User: The target is TusC, a sulfurtransferase complex subunit from Gammaproteobacteria: MDNQTQTKKQSISLIARRAPYGSGAARQTLDIAFAAAVFERPLNYIFLGDGVYQLLSKQAPEAIKNKPHGAALETLELYGIDEVYVHRNSLLQRALSEDELVCKVTLIDDCTLKELVAESIHVINL

The starting design is a 65-residue minibinder: MTEFEFAGQIMILLMPNPVDEGVLRRGRAILRFLKEFYGASQAEFDRAMAEFEAEYERRLEAQNQ

Co-folded model of the target and the binder:
Amino acid sequence: MDNQTQTKKQSISLIARRAPYGSGAARQTLDIAFAAAVFERPLNYIFLGDGVYQLLSKQAPEAIKNKPHGAALETLELYGIDEVYVHRNSLLQRALSEDELVCKVTLIDDCTLKELVAESIHVINL
Amino acid sequence: MTEFEFAGQIMILLMPNPVDEGVLRRGRAILRFLKEFYGASQAEFDRAMAEFEAEYERRLEAQNQ
Repeated sequence: MDNQTQTKKQSISLIARRAPYGSGAARQTLDIAFAAAVFERPLNYIFLGDGVYQLLSKQAPEAIKNKPHGAALETLELYGIDEVYVHRNSLLQRALSEDELVCKVTLIDDCTLKELVAESIHVINL
Repeated sequence: MTEFEFAGQIMILLMPNPVDEGVLRRGRAILRFLKEFYGASQAEFDRAMAEFEAEYERRLEAQNQ
């Protein structure tokens, strides 16, 4: 029976673990999210660990000037990506609050993170 | 593996089922964008496109069985 009734089997979990700038991983997760949006694949965009820094609204002036990352996140919202999840403990461990983030997010605990990953047909962890 | 090559493999992973002309058209457009963004060579691009199109054809044939 598993053909047509699996509503979640098309979803992709994309786990963003790395801070913006300094490596290509943060940028590459955005490219993957863009491709998923164009293919209309359901995407769980999950920010974990240092990845939560990608969502900060307040940044150094040079980072703001160099900020294709912030603009890229706004582009994802234009494509209708509403499933943006942030690991609650990752924020707490870094003394960050939801108010400091550039967009609305859904805060998740470890249990919810596990459920989202388990429901996904593919998990991309960068 | 280059960043462009990795992105190309991920596109194959993201290809939905079932496929149709819309999937092919959008995949080609994404690959063209990624080529320019990463500065991939024409040879890298041609290989990635061929791999994407081959998977598209494989799925199309399977769903016509």

How does it sit on the target?

Reply: Every structure here, and every verdict on whether binding rises, falls or holds, is computed rather than measured. The binder has three helices, and the first two supply most of the interface.

On helix 1, E3 makes a backbone hydrogen bond with target Q28. Binder F6 rests on target Q28 and L126, I10 on target I32 and I124, and L13 on target H122 and I124. Binder L14 lies among target I12, A35, A36 and F39, with a backbone hydrogen bond to target R41.

On helix 2, R26 and I30 cover target V38 and F39, L34 and Y38 meet target D31, and F37 leans on target R27. Binder M11, P16 and F52 also gather around target F39.

User: Binder I30, on helix 2, touches target A35, V38 and F39. Is binding preserved, improved or reduced following I to Y at position 30?

Reply: Predicted binding is improved, and this mutant becomes the incumbent, the design to beat. Y30 lies against target A35 and V38 but leaves F39. Other contacts shift, with binder F6 trading target L126 for I32. The broad ring may cover this nonpolar stretch of target helix better.

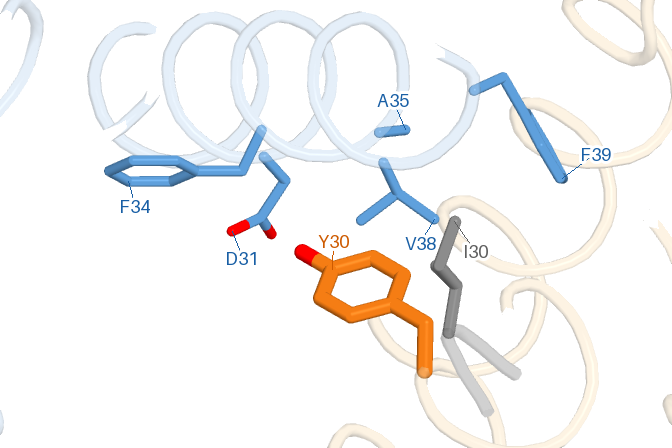
I to Y at position 30 near target D31, F34, A35, V38 and F39, with the old side chain gray, the new one orange and target residues blue. Dashes in these pictures mark polar contacts in a single prediction; only those that persist from model to model count as bonds in the text.

User: Binder M15, in a loop, grazes target F39 and R41, while R26 hydrogen-bonds to the backbone of target V38. Gain, loss or no change from M to E at position 15 with R to V at position 26?

Reply: A large predicted loss, so the incumbent stays. The mutant cannot be placed reliably on the target, leaving no contacts to interpret. Valine's side chain cannot donate arginine's hydrogen bond, but either mutation could be responsible.

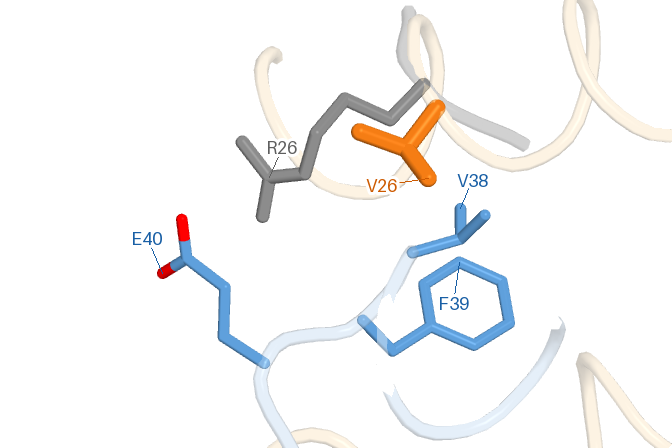
R to V at position 26, overlaid on the incumbent's pose beside target V38, F39 and E40.

User: Binder M11, on helix 1, touches target F39, and loop residue N17 has no steady partner. Say whether M to Y at position 11 with N to Y at position 17 hurts or helps.

Reply: It hurts predicted binding badly, and neither mutation is kept. No dependable bound arrangement emerges, so contacts cannot show which tyrosine causes the trouble.

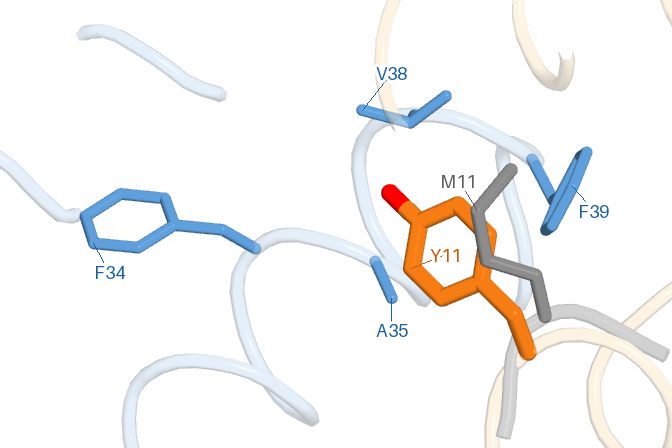
M to Y at position 11, with target F34, A35, V38 and F39.

User: What happens when the binder carries only R to Y at position 26, replacing the arginine that bonds to target V38's backbone?

Reply: Binding is predicted to deteriorate sharply, so R26 stays. Y26 merely brushes target V38, without the hydrogen bond. A long, flexible arginine can reach a backbone carbonyl at the end of the target helix, where a rigid ring probably fits poorly.

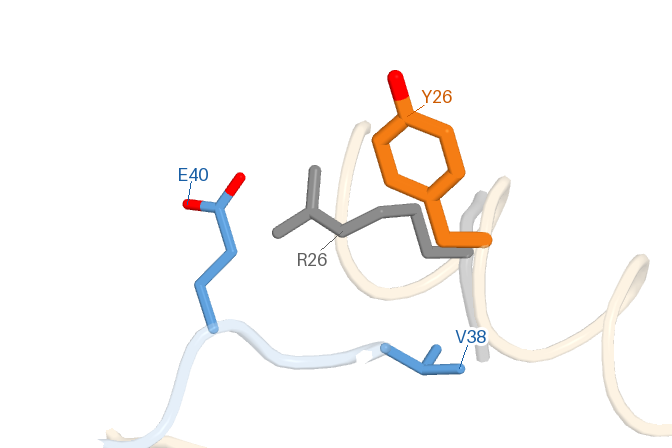
R to Y at position 26, with target V38 and E40.

User: Binder R26 still has that bond, and Y30 touches target A35 and V38. Is binding preserved, improved or reduced following R to N at position 26 with Y to H at position 30?

Reply: Preserved, by prediction, and the incumbent stands. N26 only skims target V38, H30 rests against it, and binder A7 picks up target D31. Losing the arginine's bond is thus tolerable in this pairing, suggesting that the tyrosine at 26 suffers from more than that loss.

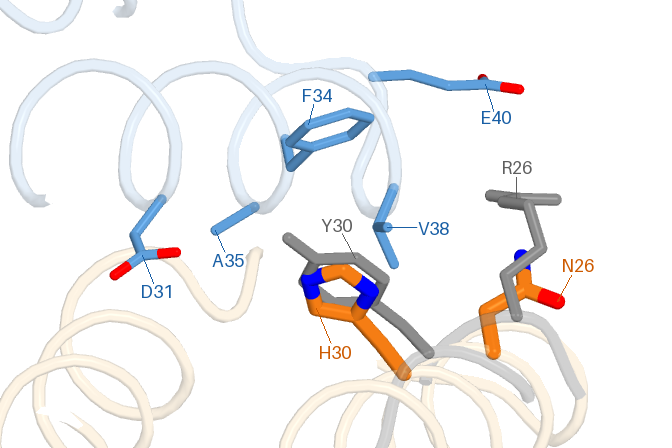
Y to H at position 30 and R to N at position 26, with target D31, F34, A35, V38 and E40.

User: Binder F45, on helix 3, has no lasting target contact. Gain, loss or no change from F to Y at position 45?

Reply: No change is predicted, and F45 stays. The tyrosine also lies off the interface, so its hydroxyl presumably has nothing to offer the target.

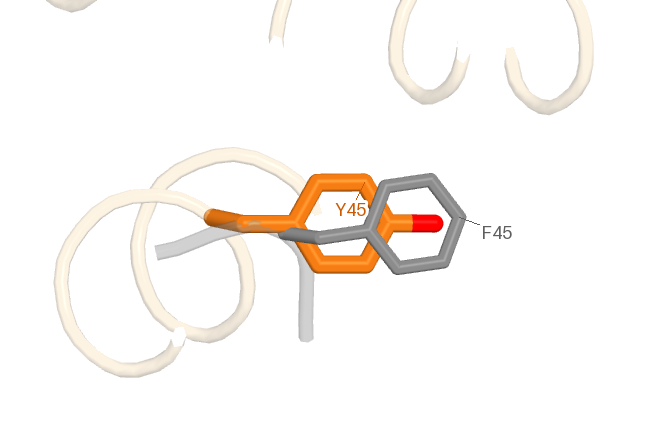
F to Y at position 45, with no target residue close enough to draw.

User: In the incumbent, neither E3 on helix 1 nor loop residue S41 holds the target steadily. Does E to P at position 3 with S to P at position 41 hurt or help?

Reply: It helps predicted binding, and both prolines join the incumbent. P3 just grazes target Q28, and P41 has no steady partner. However, binder F6 regains target L126, while Y30 adds target F34 and a hydrogen bond to target D31's backbone. Proline restricts the backbone and may settle the helices into place, though neither mutation can be credited alone.

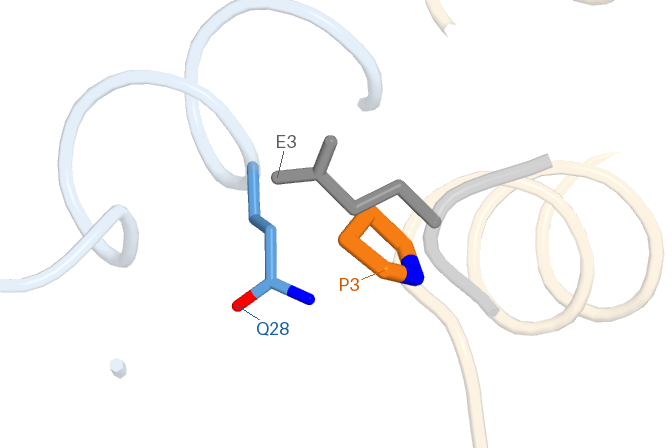
E to P at position 3, with target Q28.

User: Binder L13, on helix 1, touches target H122, and R26 bonds to target V38. What happens with L to D at position 13 and R to G at position 26?

Reply: Binding is expected to deteriorate greatly, and the incumbent stays. D13 loses hold of the target and G26 scarcely reaches target V38, although binder M11 adds target A35. Aspartate probably suits the leucine's packing site poorly, and glycine may loosen helix 2, but their effects cannot be separated.

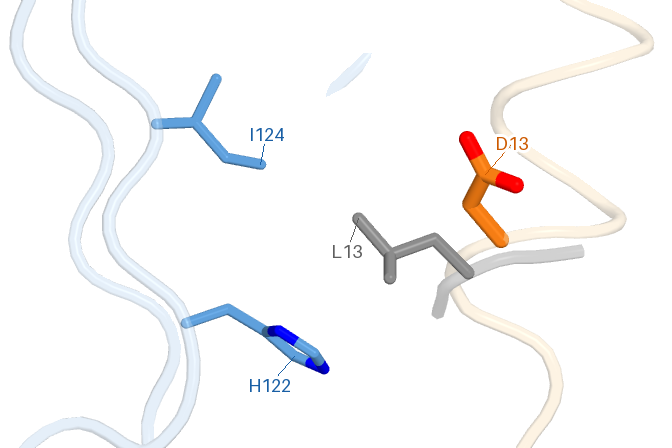
L to D at position 13, with target H122 and I124.

User: Binder I10, on helix 1, sits against target I32. Is binding preserved, improved or reduced following I to T at position 10?

Reply: Predicted binding is reduced, so I10 remains. T10 still meets target I32, but binder Y30 loses its hydrogen bond to target D31. A smaller, polar side chain likely matches this greasy patch less well and may alter how the binder sits.

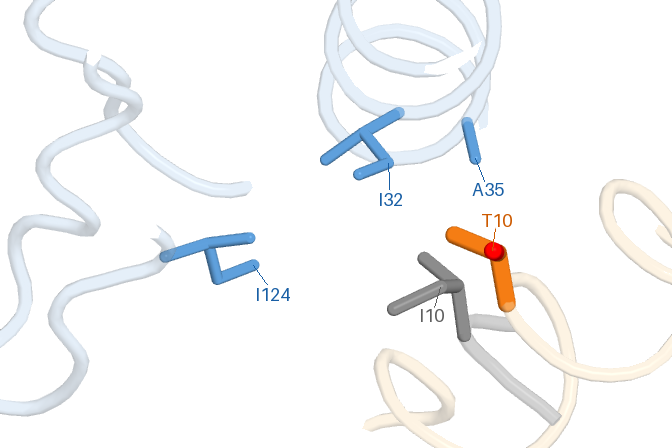
I to T at position 10, with target I32, A35 and I124.

User: Binder M11 touches target F39, while L14 nestles among target I12, A35 and A36. Gain, loss or no change from M to F at position 11 with L to V at position 14?

Reply: A large computed loss, and both are dropped. F11 touches target A35 and F39. V14 keeps the backbone bond with target R41 but exchanges target A36 for F39, and binder Y30 loses its bond to target D31. Valine may be too short to fill leucine's place, though this pair alone cannot establish that.

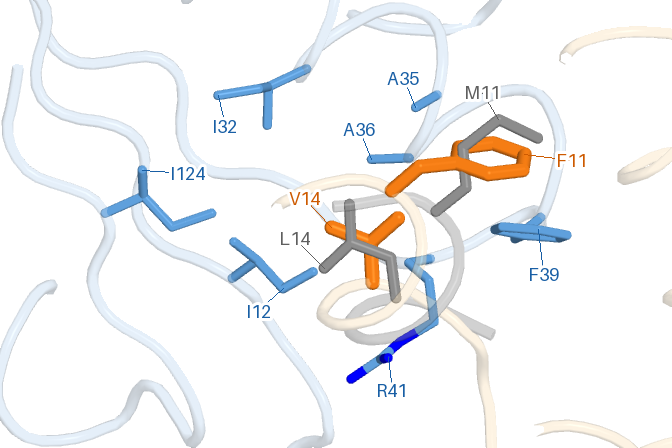
L to V at position 14 and M to F at position 11, with target residues including I12, A35, A36 and F39.

User: Binder A7, on helix 1, has no steady contact in the incumbent. Say whether A to M at position 7 hurts or helps.

Reply: It helps in the prediction, making this mutant the incumbent. M7 spans target Q28, D31 and I32. Binder F6 gives up target I32, but P3 gains a backbone hydrogen bond with target Q28, L13 reaches target I124, and binder L34 meets target D31. The longer side chain seems to fill space that alanine leaves empty.

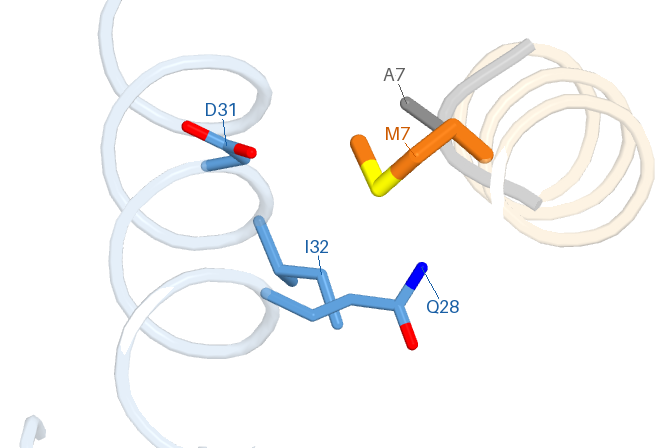
A to M at position 7, with target Q28, D31 and I32.

User: Binder A48, on helix 3, also lacks a steady contact. What happens with A to V at position 48?

Reply: Predicted binding stays level, and A48 is retained. Binder M11 adds target A35, but V48 itself finds no partner, so its extra bulk probably contributes little.

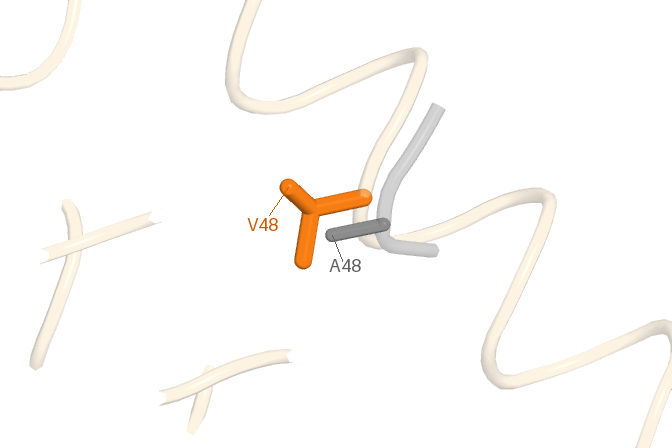
A to V at position 48, with no target residue near enough to show.

User: On helix 2, binder R28 has no regular partner and F37 leans on target R27. Is binding preserved, improved or reduced following R to Q at position 28 with F to R at position 37?

Reply: Modelled binding is preserved, and the incumbent is unchanged. Binder Q28 stays off the interface. R37 lies against target R27 and D31, forming a salt bridge with the aspartate. Repulsion from the nearby target arginine may cancel that attraction.

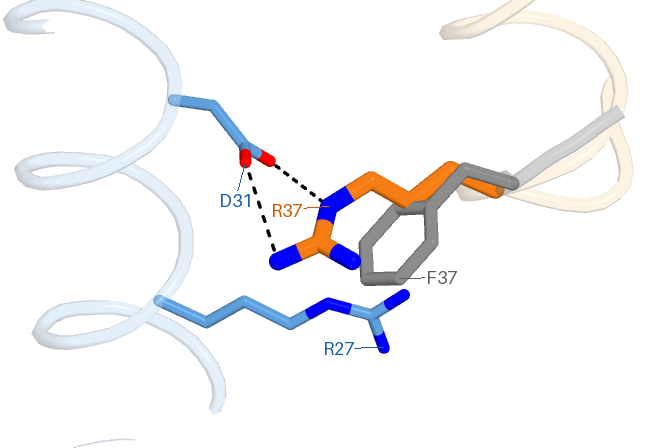
F to R at position 37, with target R27 and D31.

User: Binder M11 still rests on target F39. Gain, loss or no change from M to F at position 11 alone?

Reply: No change is expected, so M11 stays. F11 touches target A35 as well as F39, and either hydrophobic side chain seems adequate. This points to valine at 14 as the likelier problem in the earlier pair, although the incumbent has since acquired M7.

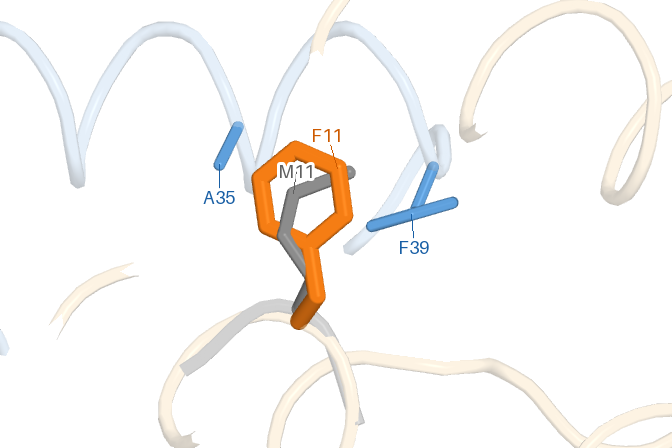
M to F at position 11, with target A35 and F39.

User: Binder Y30 covers target F34, A35 and V38 and bonds to target D31's backbone. Does Y to A at position 30 hurt or help?

Reply: It hurts predicted binding severely, and Y30 is kept. A30 still touches target F34 and V38 but loses A35 and the hydrogen bond. Binder M11 reaches target A35 and binder F33 reaches target F34, yet these apparently cannot replace the large ring and its hydroxyl.

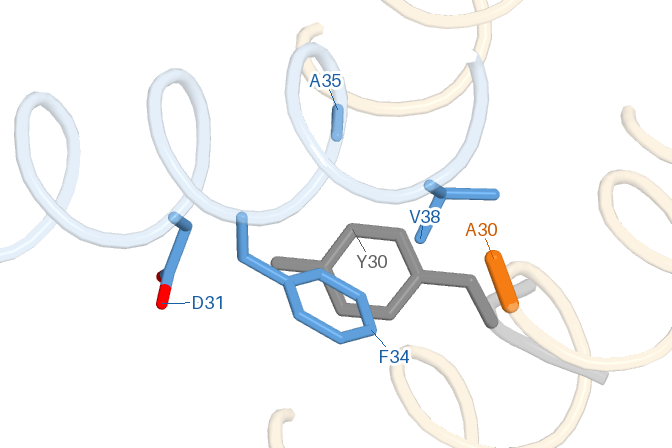
Y to A at position 30, with target D31, F34, A35 and V38.

User: Binder M7 spans target Q28, D31 and I32, and F37 touches target R27. What happens with M to Q at position 7 and F to R at position 37?

Reply: Binding is predicted to stay level, so neither is adopted. Q7 replaces methionine's packing with a hydrogen bond to target Q28's backbone. R37 again forms a salt bridge with target D31 close to the positive R27, with which it adds a backbone hydrogen bond. Target Q28 loses binder F6 and gains binder Y38. The new polar contacts may offset the lost packing.

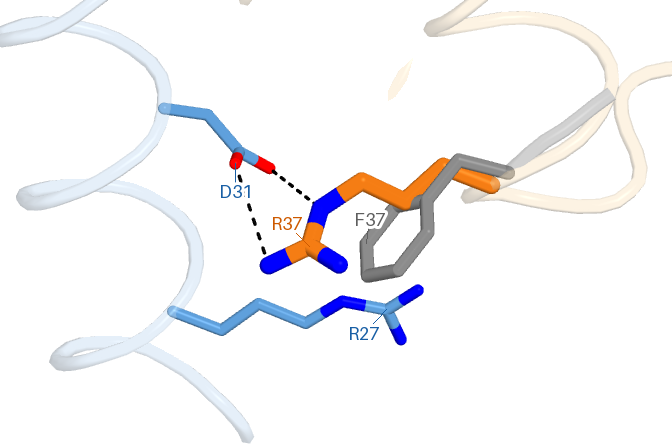
F to R at position 37 in this double mutant, with target R27 and D31.

User: Binder V23, on helix 2, touches target F39. Is binding preserved, improved or reduced following V to A at position 23?

Reply: Preserved, as computed, and V23 stays. Alanine still meets target F39, suggesting that this contact needs little bulk.

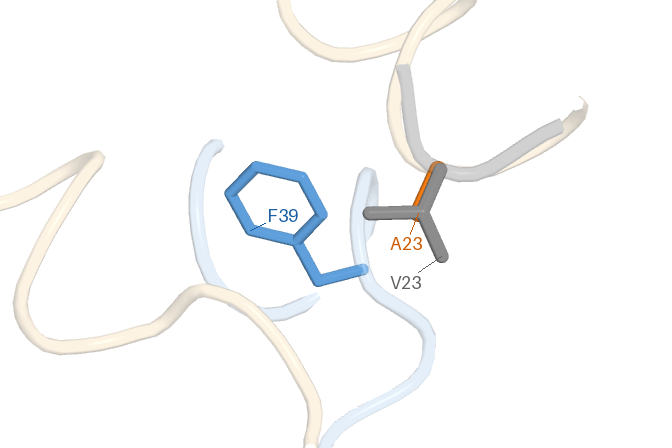
V to A at position 23, with target F39.

User: Which design ranks best overall?

Reply: The incumbent carrying P3, M7, Y30 and P41. It has a confidently modelled interface and is predicted to bind far better than the start.

Its sequence is: MTPFEFMGQIMILLMPNPVDEGVLRRGRAYLRFLKEFYGAPQAEFDRAMAEFEAEYERRLEAQNQ

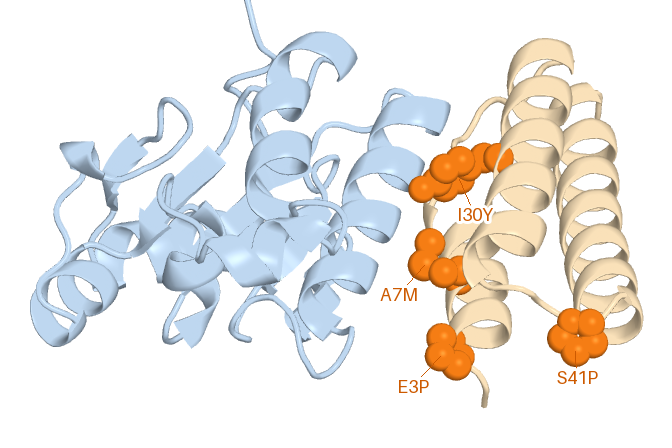
The whole final complex, with the target pale blue, the binder pale orange and side chains that differ from the start as orange spheres.

User: What does this target want from a binder?

Reply: The predictions favor broad, mostly nonpolar coverage of the target helix from Q28 to F39 and the neighboring strands, with hydrogen bonds to the target backbone.

On binder helix 1, they favor a long side chain at 7: methionine, or glutamine when paired with arginine at 37. Position 10 prefers isoleucine to threonine, and 11 accepts methionine or phenylalanine. The leucines at 13 and 14 look worth keeping, as do the prolines at 3 and 41, though that evidence comes from double mutants.

On helix 2, they favor tyrosine at 30, for its packing and hydrogen bond, and arginine at 26, although histidine at 30 with asparagine at 26 does about as well where tried. Binder L34 and Y38 hold target D31 but are untested. The mutations at 23, 28, 37, 45 and 48 appear to matter little.

The predictions argue against alanine at 30, tyrosine at 26, and shrinking or adding polarity to the hydrophobic row at 10, 13 and 14. They also give little reason to chase a salt bridge to target D31 from position 37, where target R27 lies so close.